Mutating a nanobody against a Mytilus DZIP3-like HEPN domain-containing protein

The target is a DZIP3-like HEPN domain-containing protein from Mytilus, possibly just one domain of it: MATQDNLRCARCYMAIADVFSRIMQDLISMHGKTPHEVYELVMNDPTFFKPLNRTELNMVNALRKGTFENLDLSIIYKIFKHFKAVKFVPKPTNGWGKYPSENETNIGDDVERMRIARNRFCHKTRAITDEGEFDDFFTDFTNMCVRLDKQLNKNPIYGHQQAMETLKTTPLSTDQAERYLEARQKVEDLQGRSSNGDVRSG

The binder starts as this nanobody, numbered sequentially along its chain: QVQLQESGGGLVQAGGSLRLSCAGSGRSFSGYRLAWFRQAPGKEREFVSSINSDGSTTVYRDSVKGRFTIARDNAANAVYLQMNSLKPEDTAVYYCAARRVFFLYEYWGQGTQVTVSS

All structures here are predicted, and every effect on binding is computed from them rather than measured.

The first variant is Arg33→His/Arg99→His/Val101→Leu. In the starting binder, our initial reference, Arg33 in CDR1 forms salt bridges with target Glu102, Asp136 and Asp140. In CDR3, Arg99 pairs with target Glu102 and Asp140, and Val101 rests on target Tyr99. The combination is expected to reduce affinity sharply and is dropped. No reliable complex emerges, plausibly because short, mostly neutral histidines cannot satisfy this acidic patch, although the mutations cannot be judged separately.

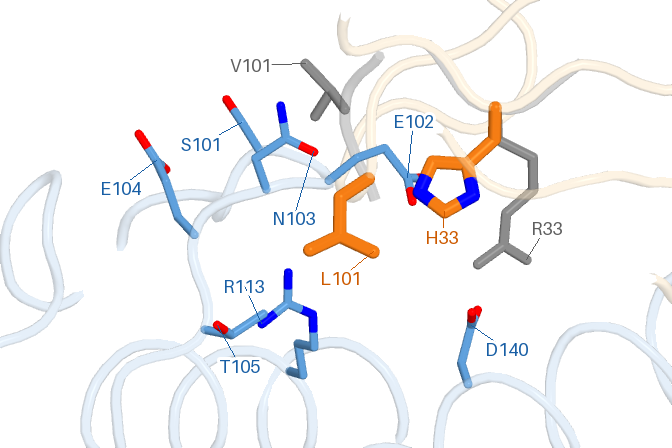
Val101→Leu and Arg33→His overlaid on the reference pose near target Glu102, Arg113 and Asp140, with old side chains gray, new ones orange and target residues blue. Only one of the repeated predictions is pictured each time, with dashes for its possible hydrogen bonds; the discussion ignores those that don't recur across predictions.

Arg33→Lys changes only the CDR1 residue that bridges target Glu102, Asp136 and Asp140. This variant is expected to be a stronger binder and becomes the reference. Lysine keeps the salt bridges to the aspartates and still touches Glu102, though without pairing with it. Its smaller charged tip may fit more easily, but the contacts alone do not explain the gain.

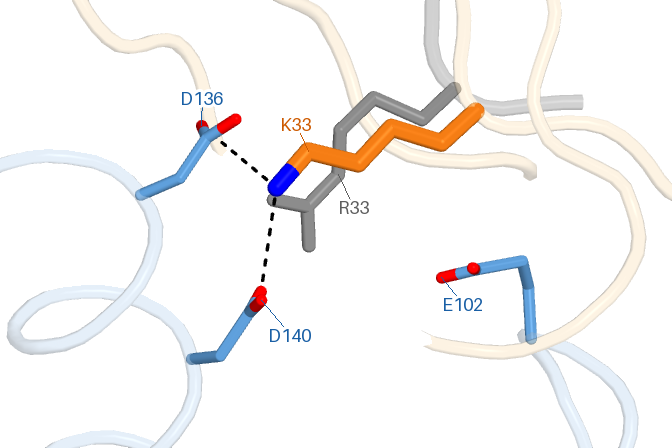
Arg33→Lys with target Glu102, Asp136 and Asp140.

Lys33→Pro/Tyr105→Trp replaces that lysine along with a CDR3 tyrosine that hydrogen-bonds to target Asp136. A far weaker binder is expected, so the reference stays. The model finds no convincing placement. Proline removes the charge and constrains the backbone, while tryptophan lacks the hydroxyl, so either could be responsible.

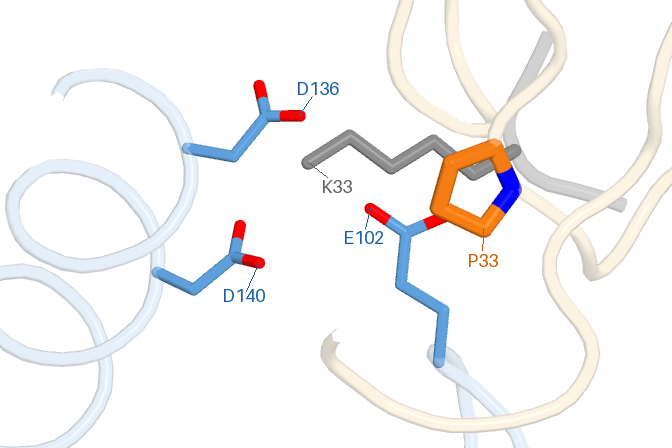
Lys33→Pro beside target Glu102, Asp136 and Asp140.

Val101→Ala trims the binder side chain lying against target Tyr99. Affinity is expected to stay about the same, and valine is retained. Alanine touches both Tyr99 and Ile116 of the target, and binder Gly31 and Ser53 gain hydrogen bonds to target Glu102. Losses elsewhere may offset this, including the salt bridges from binder Arg61 to target Glu131 and from binder Arg99 to target Glu102.

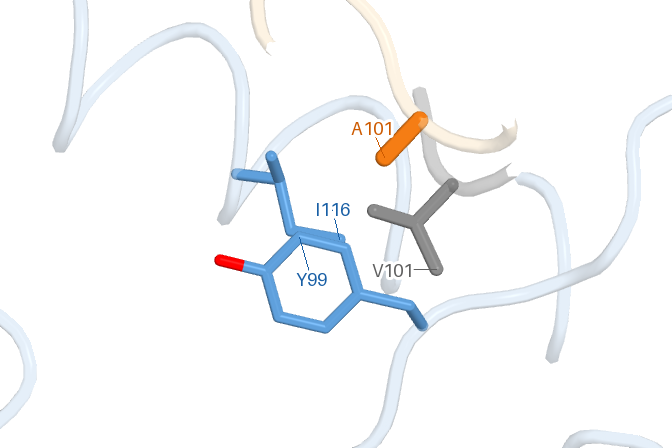
Val101→Ala near target Tyr99 and Ile116, with the old binder overlaid on the new pose.

Ser53→Asp puts a negative charge in CDR2, where the reference's serine only grazes target Asn103. The variant is expected to bind about as well and is not kept. Aspartate is just as peripheral, which probably explains its small effect, although binder Phe102 picks up contact with target Pro100.

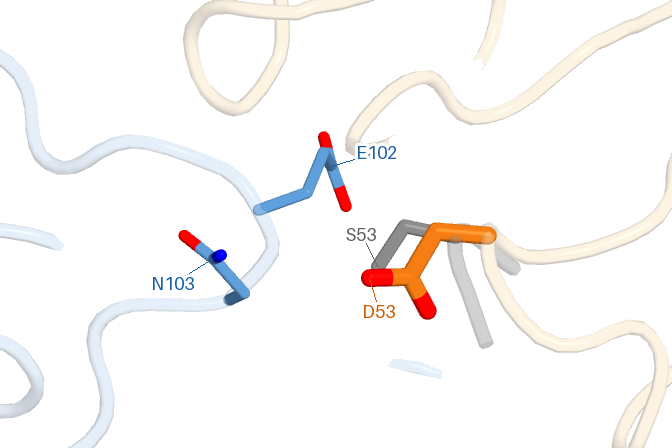
Ser53→Asp next to target Glu102 and Asn103.

Val59→Leu lengthens a CDR2 side chain that sits against target Asp135 and Thr139. Little change in affinity is expected, so valine stays. Leucine also reaches target Asp136, but extra hydrocarbon against a charged surface probably offers little.

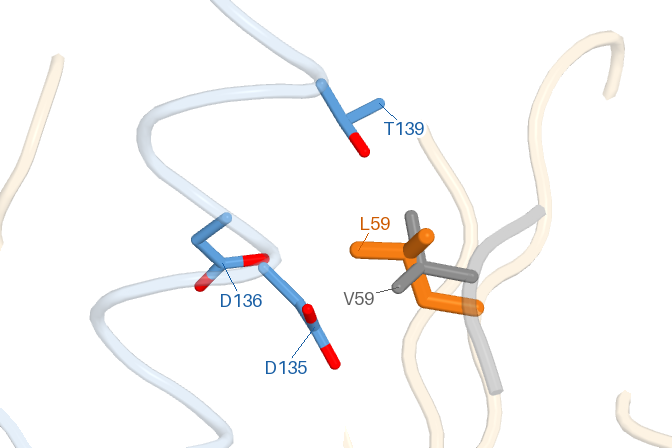
Val59→Leu with target Asp135, Asp136 and Thr139.

Val101→Ile adds a carbon to the binder residue resting on target Tyr99. This is expected to leave affinity essentially unchanged, and the reference stands. Isoleucine meets the same tyrosine and finds no new partner. Together with the alanine result, this suggests some tolerance for size here.

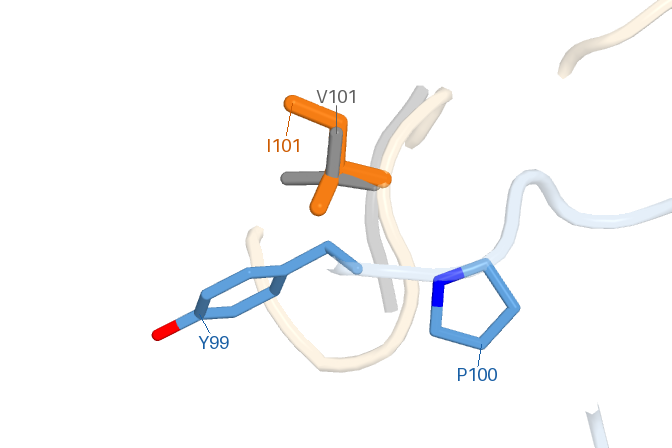
Val101→Ile beside target Tyr99 and Pro100.

Ser53→Thr/Arg100→Lys alters two lightly engaged binder residues: Ser53 skims target Asn103, and Arg100 in CDR3 skims target Ser101 and Glu102. The pair is expected to enhance affinity, and both mutations enter the reference. Thr53 nestles against target Glu102 and Asn103 and hydrogen-bonds to the latter. Lys100 makes a backbone-to-backbone hydrogen bond with target Glu102, and binder Phe102 now touches target Pro100. A closer fit to this target loop is the likely benefit, though neither mutation can be credited alone.

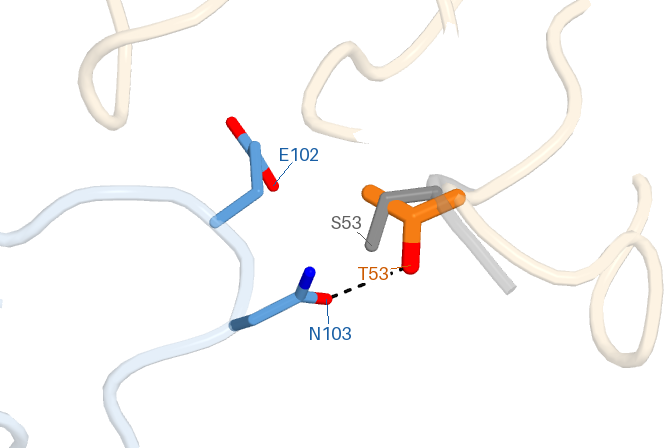
Ser53→Thr with target Glu102 and Asn103.

Thr57→Ser removes a methyl group from a CDR2 residue in slight contact with target Thr139 and Asn143. It is expected to reduce affinity and is discarded. Serine only brushes Thr139, and binder Phe102 loses contact with target Pro100. The methyl may help position the binder, but such small contact changes leave the cause uncertain.

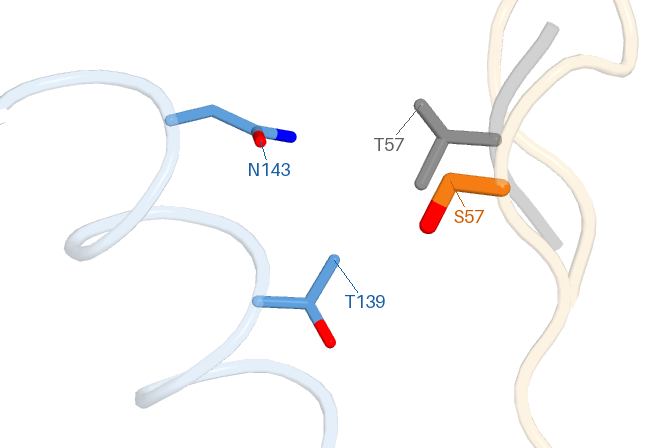
Thr57→Ser near target Thr139 and Asn143.

Ser50→Lys places a long, positive side chain where a CDR2 serine hydrogen-bonds to target Asp136. The result is expected to be a weaker binder, so serine remains. Lysine does form salt bridges with target Asp135 and Asp136 and touches Gly132. However, binder Phe47 loses contact with target Asp136, and binder Thr53 loses its hydrogen bond to target Asn103 and its packing against Glu102. Making room for lysine seems to cost more than the complementary charge returns.

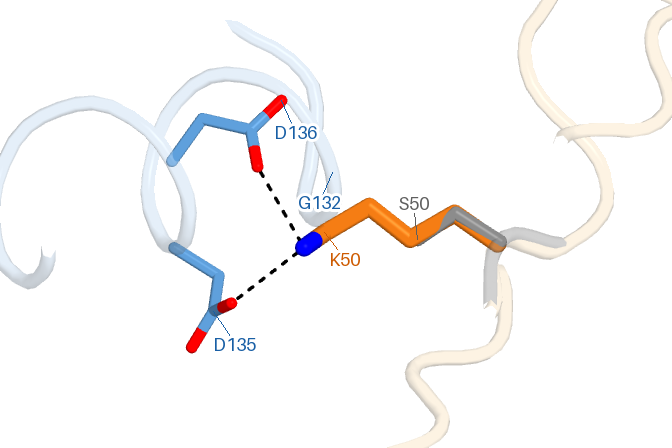
Ser50→Lys among target Gly132, Asp135 and Asp136, with the old binder overlaid on the new pose.

Next comes Lys33→Asp/Arg99→Tyr/Phe103→Tyr. Binder Lys33 pairs with target Asp136 and Asp140, and binder Arg99 with target Glu102 and Asp140. Phe103 in CDR3 lies against target Ile116, Ala117, Arg120 and Phe137. These mutations are expected to reduce affinity greatly, and none is kept. The complex cannot be modelled with confidence. Removing both positive charges and facing the acidic patch with an aspartate is a likely cause, though the added hydroxyl at position 103 may also matter.

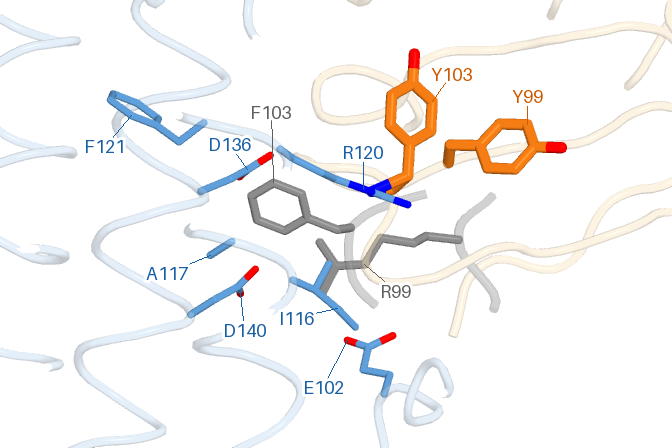
Phe103→Tyr and Arg99→Tyr near target Glu102, Ile116, Arg120, Phe121, Asp136 and Asp140.

Thr53→His swaps the binder residue that touches target Glu102 and hydrogen-bonds to target Asn103. Similar affinity is expected, and threonine stays. Histidine contacts both neighbours without the hydrogen bond, while binder Phe47 and Phe102 lose their respective contacts with target Asp136 and Pro100. That hydrogen bond therefore appears dispensable.

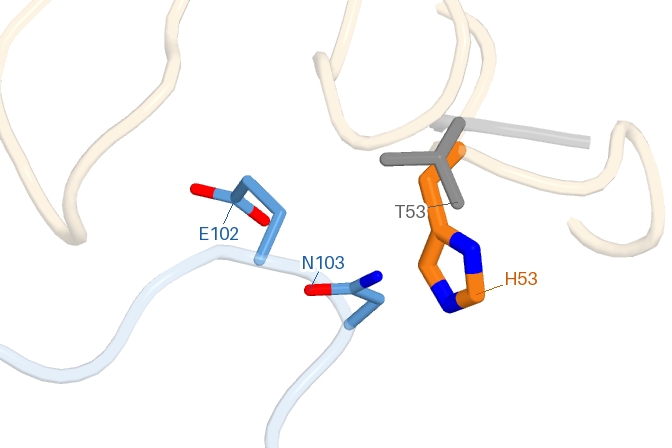
Thr53→His beside target Glu102 and Asn103.

Thr53→Val/Phe102→Ser removes the threonine hydroxyl bonded to target Asn103, along with a CDR3 ring that lies among target Pro100, Arg113, Ile116, Asp140 and Phe141. This variant is expected to be a weaker binder and is set aside. Val53 touches only target Glu102. Ser102 preserves the backbone hydrogen bond to target Pro100 and adds a bond to Arg113, but the ring's packing disappears. Lost nonpolar contact is a plausible cause, though the valine may contribute.

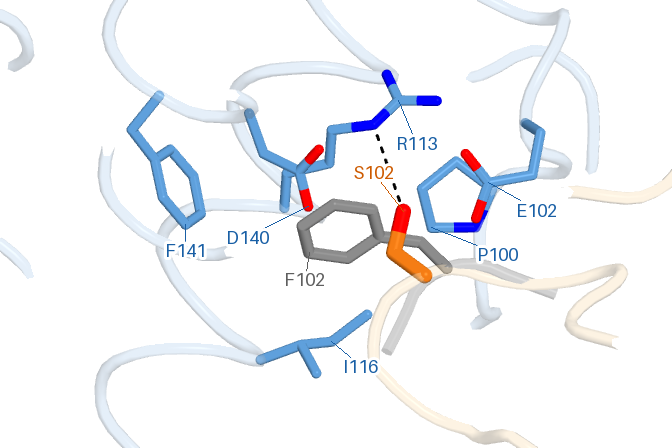
Phe102→Ser with target Pro100, Arg113, Ile116, Asp140 and Phe141.

Thr53→Met/Lys100→Gly/Val101→Ile changes the binder residues that meet the target loop at Asn103, Glu102 and Tyr99, respectively. Together they are expected to reduce affinity, leaving the reference in place. Contacts change little, apart from Met53 lacking the hydrogen bond to target Asn103. Isoleucine was neutral on its own earlier, so suspicion falls on methionine or on glycine, which keeps its backbone bond but removes a charge and may loosen CDR3.

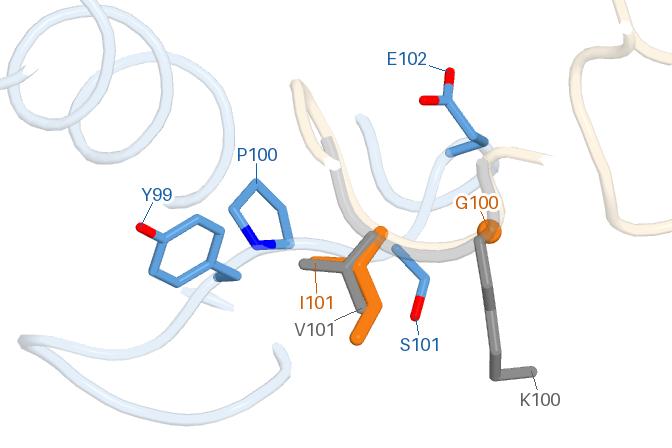
Val101→Ile and Lys100→Gly along target Tyr99, Pro100, Ser101 and Glu102.

In Gly31→Val/Ser50→Asn/Leu104→Tyr, the CDR1 glycine lightly touches target Glu102 and Asn103, the serine bonds to target Asp136, and the CDR3 leucine leans on target Tyr99. A weaker binder is expected, and the mutations are not adopted. Val31 remains peripheral and Asn50 keeps the hydrogen bond, while Tyr104 leaves target Tyr99 for Ser201 and Gly202 at the end of the target chain. That possibly mobile tail may be a poor substitute. Binder Phe47, Asp62 and Phe102 also lose contacts, so the cause is not isolated.

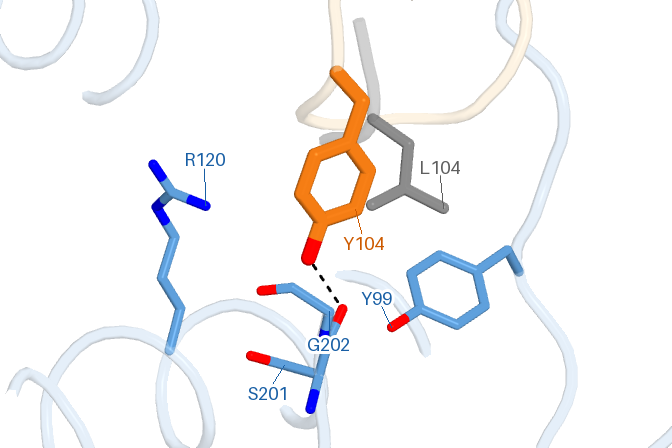
Leu104→Tyr near target Tyr99, Arg120, Ser201 and Gly202.

Ser50→Arg/Thr57→Asn/Arg99→Asn involves the binder's hydrogen bond to target Asp136, its light contact with target Thr139 and Asn143, and its salt bridges to target Glu102 and Asp140. The variant is expected to be a much weaker binder and is rejected. No dependable pose is found. Crowding at position 50, as suspected with lysine, may compound the loss of charge at position 99.

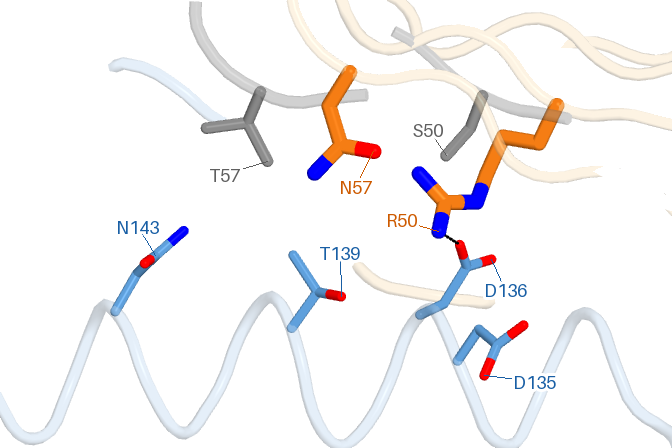
Ser50→Arg and Thr57→Asn beside target Asp135, Asp136, Thr139 and Asn143.

Val101→Ile/Phe102→Pro/Leu104→Asp reworks CDR3. Binder Val101 and Leu104 both touch target Tyr99, while binder Phe102 bonds through its backbone to target Pro100 and contacts target Arg113, Ile116, Asp140 and Phe141. The combination is expected to enhance affinity and becomes the reference. The binder settles into a shifted pose. Ile101 now reaches target Ile116 and Arg120 as well as Tyr99, Pro102 lies against target Tyr99 and Phe141, and Asp104 forms a salt bridge with target Arg120. Binder Lys33 trades target Asp136 for Glu102, and binder Asn52 gains a hydrogen bond to that glutamate as Thr53 lets go of target Asn103. Proline may shape the loop while preserving nonpolar contact, and aspartate complements the arginine, but the gain belongs to the set.

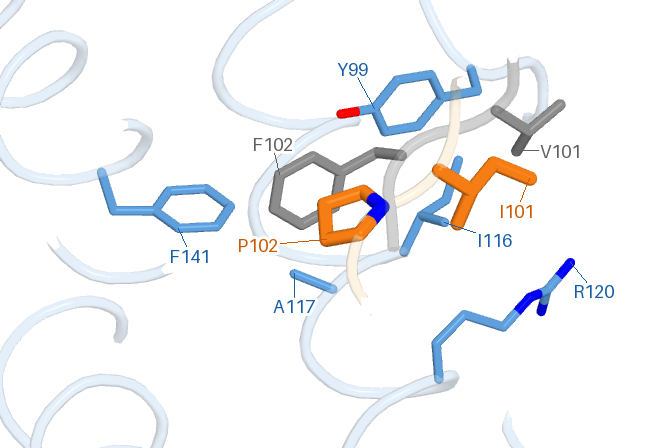
Phe102→Pro and Val101→Ile near target Tyr99, Ile116, Arg120 and Phe141, with the old binder overlaid on the new pose.

Thr53→Asn replaces a binder residue that now hydrogen-bonds to target Glu102 through both backbone and side chain. Affinity is expected to be roughly unchanged, so threonine is kept. Asparagine touches the glutamate without those bonds, and binder Asn52 loses its hold there too. Binder Gly31 gains a backbone bond to target Glu102 and binder Lys33 switches back to target Asp136, which may compensate.

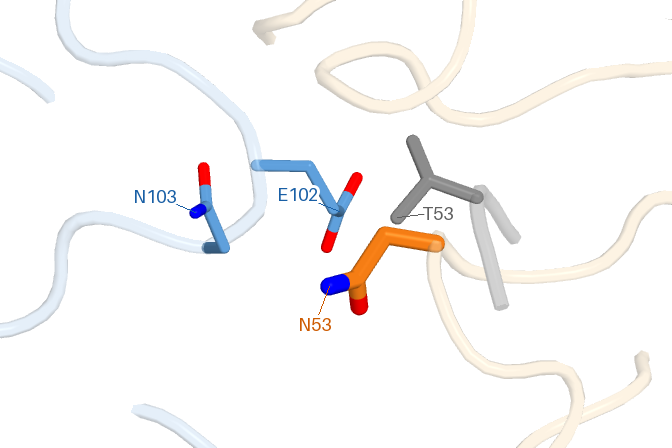
Thr53→Asn with target Glu102 and Asn103.

The best design overall carries Arg33→Lys/Ser53→Thr/Arg100→Lys/Val101→Ile/Phe102→Pro/Leu104→Asp. Its interface is modelled with confidence, and it is expected to be a far stronger binder than the starting nanobody.

Its sequence is: QVQLQESGGGLVQAGGSLRLSCAGSGRSFSGYKLAWFRQAPGKEREFVSSINTDGSTTVYRDSVKGRFTIARDNAANAVYLQMNSLKPEDTAVYYCAARKIPFDYEYWGQGTQVTVSS

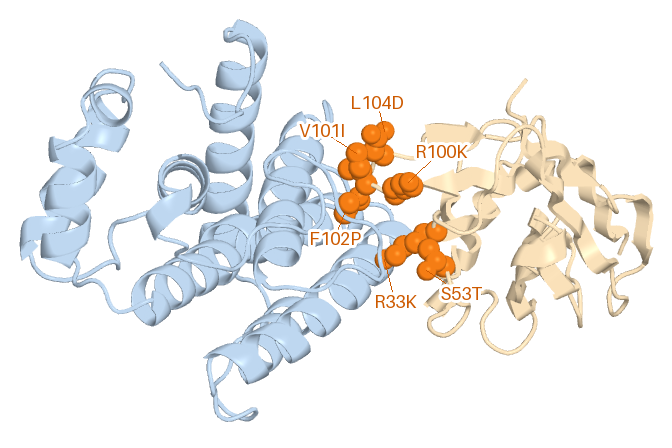
The whole final complex, with the target pale blue, the binder pale orange and side chains that differ from the start as orange spheres.

Against this target, the predictions favor positive charge at binder positions 33 and 99, facing target Glu102, Asp136 and Asp140, with lysine preferred to arginine at 33. Around these charges they favor small polar residues: binder Ser50 bonding to target Asp136, and binder Asn52 and Thr53 bonding to target Glu102. Position 53 tolerates several side chains, while threonine is preferred to serine at 57.

In CDR3, the favored arrangement is nonpolar at positions 101 to 103 and acidic at 104, alongside Lys100, which arrived with Thr53. Binder Ile101 and Pro102 cover target Tyr99, Ile116 and Phe141, binder Phe103 meets target Phe121 and Phe137, and binder Asp104 pairs with target Arg120. The unmutated framework adds Phe47 against target Gly132 and Asp136, and salt bridges from Glu44 to target Arg126 and from Arg61 to target Glu131.

The predictions argue most strongly against giving up the charge at binder position 33 or 99, since every variant that did so lost a reliable pose, though each carried other mutations too. They also discourage long basic residues at position 50 and, more tentatively, serine at 102, glycine at 100 and tyrosine at 104. An added contact or salt bridge appears useful only when the rest of the interface can accommodate it.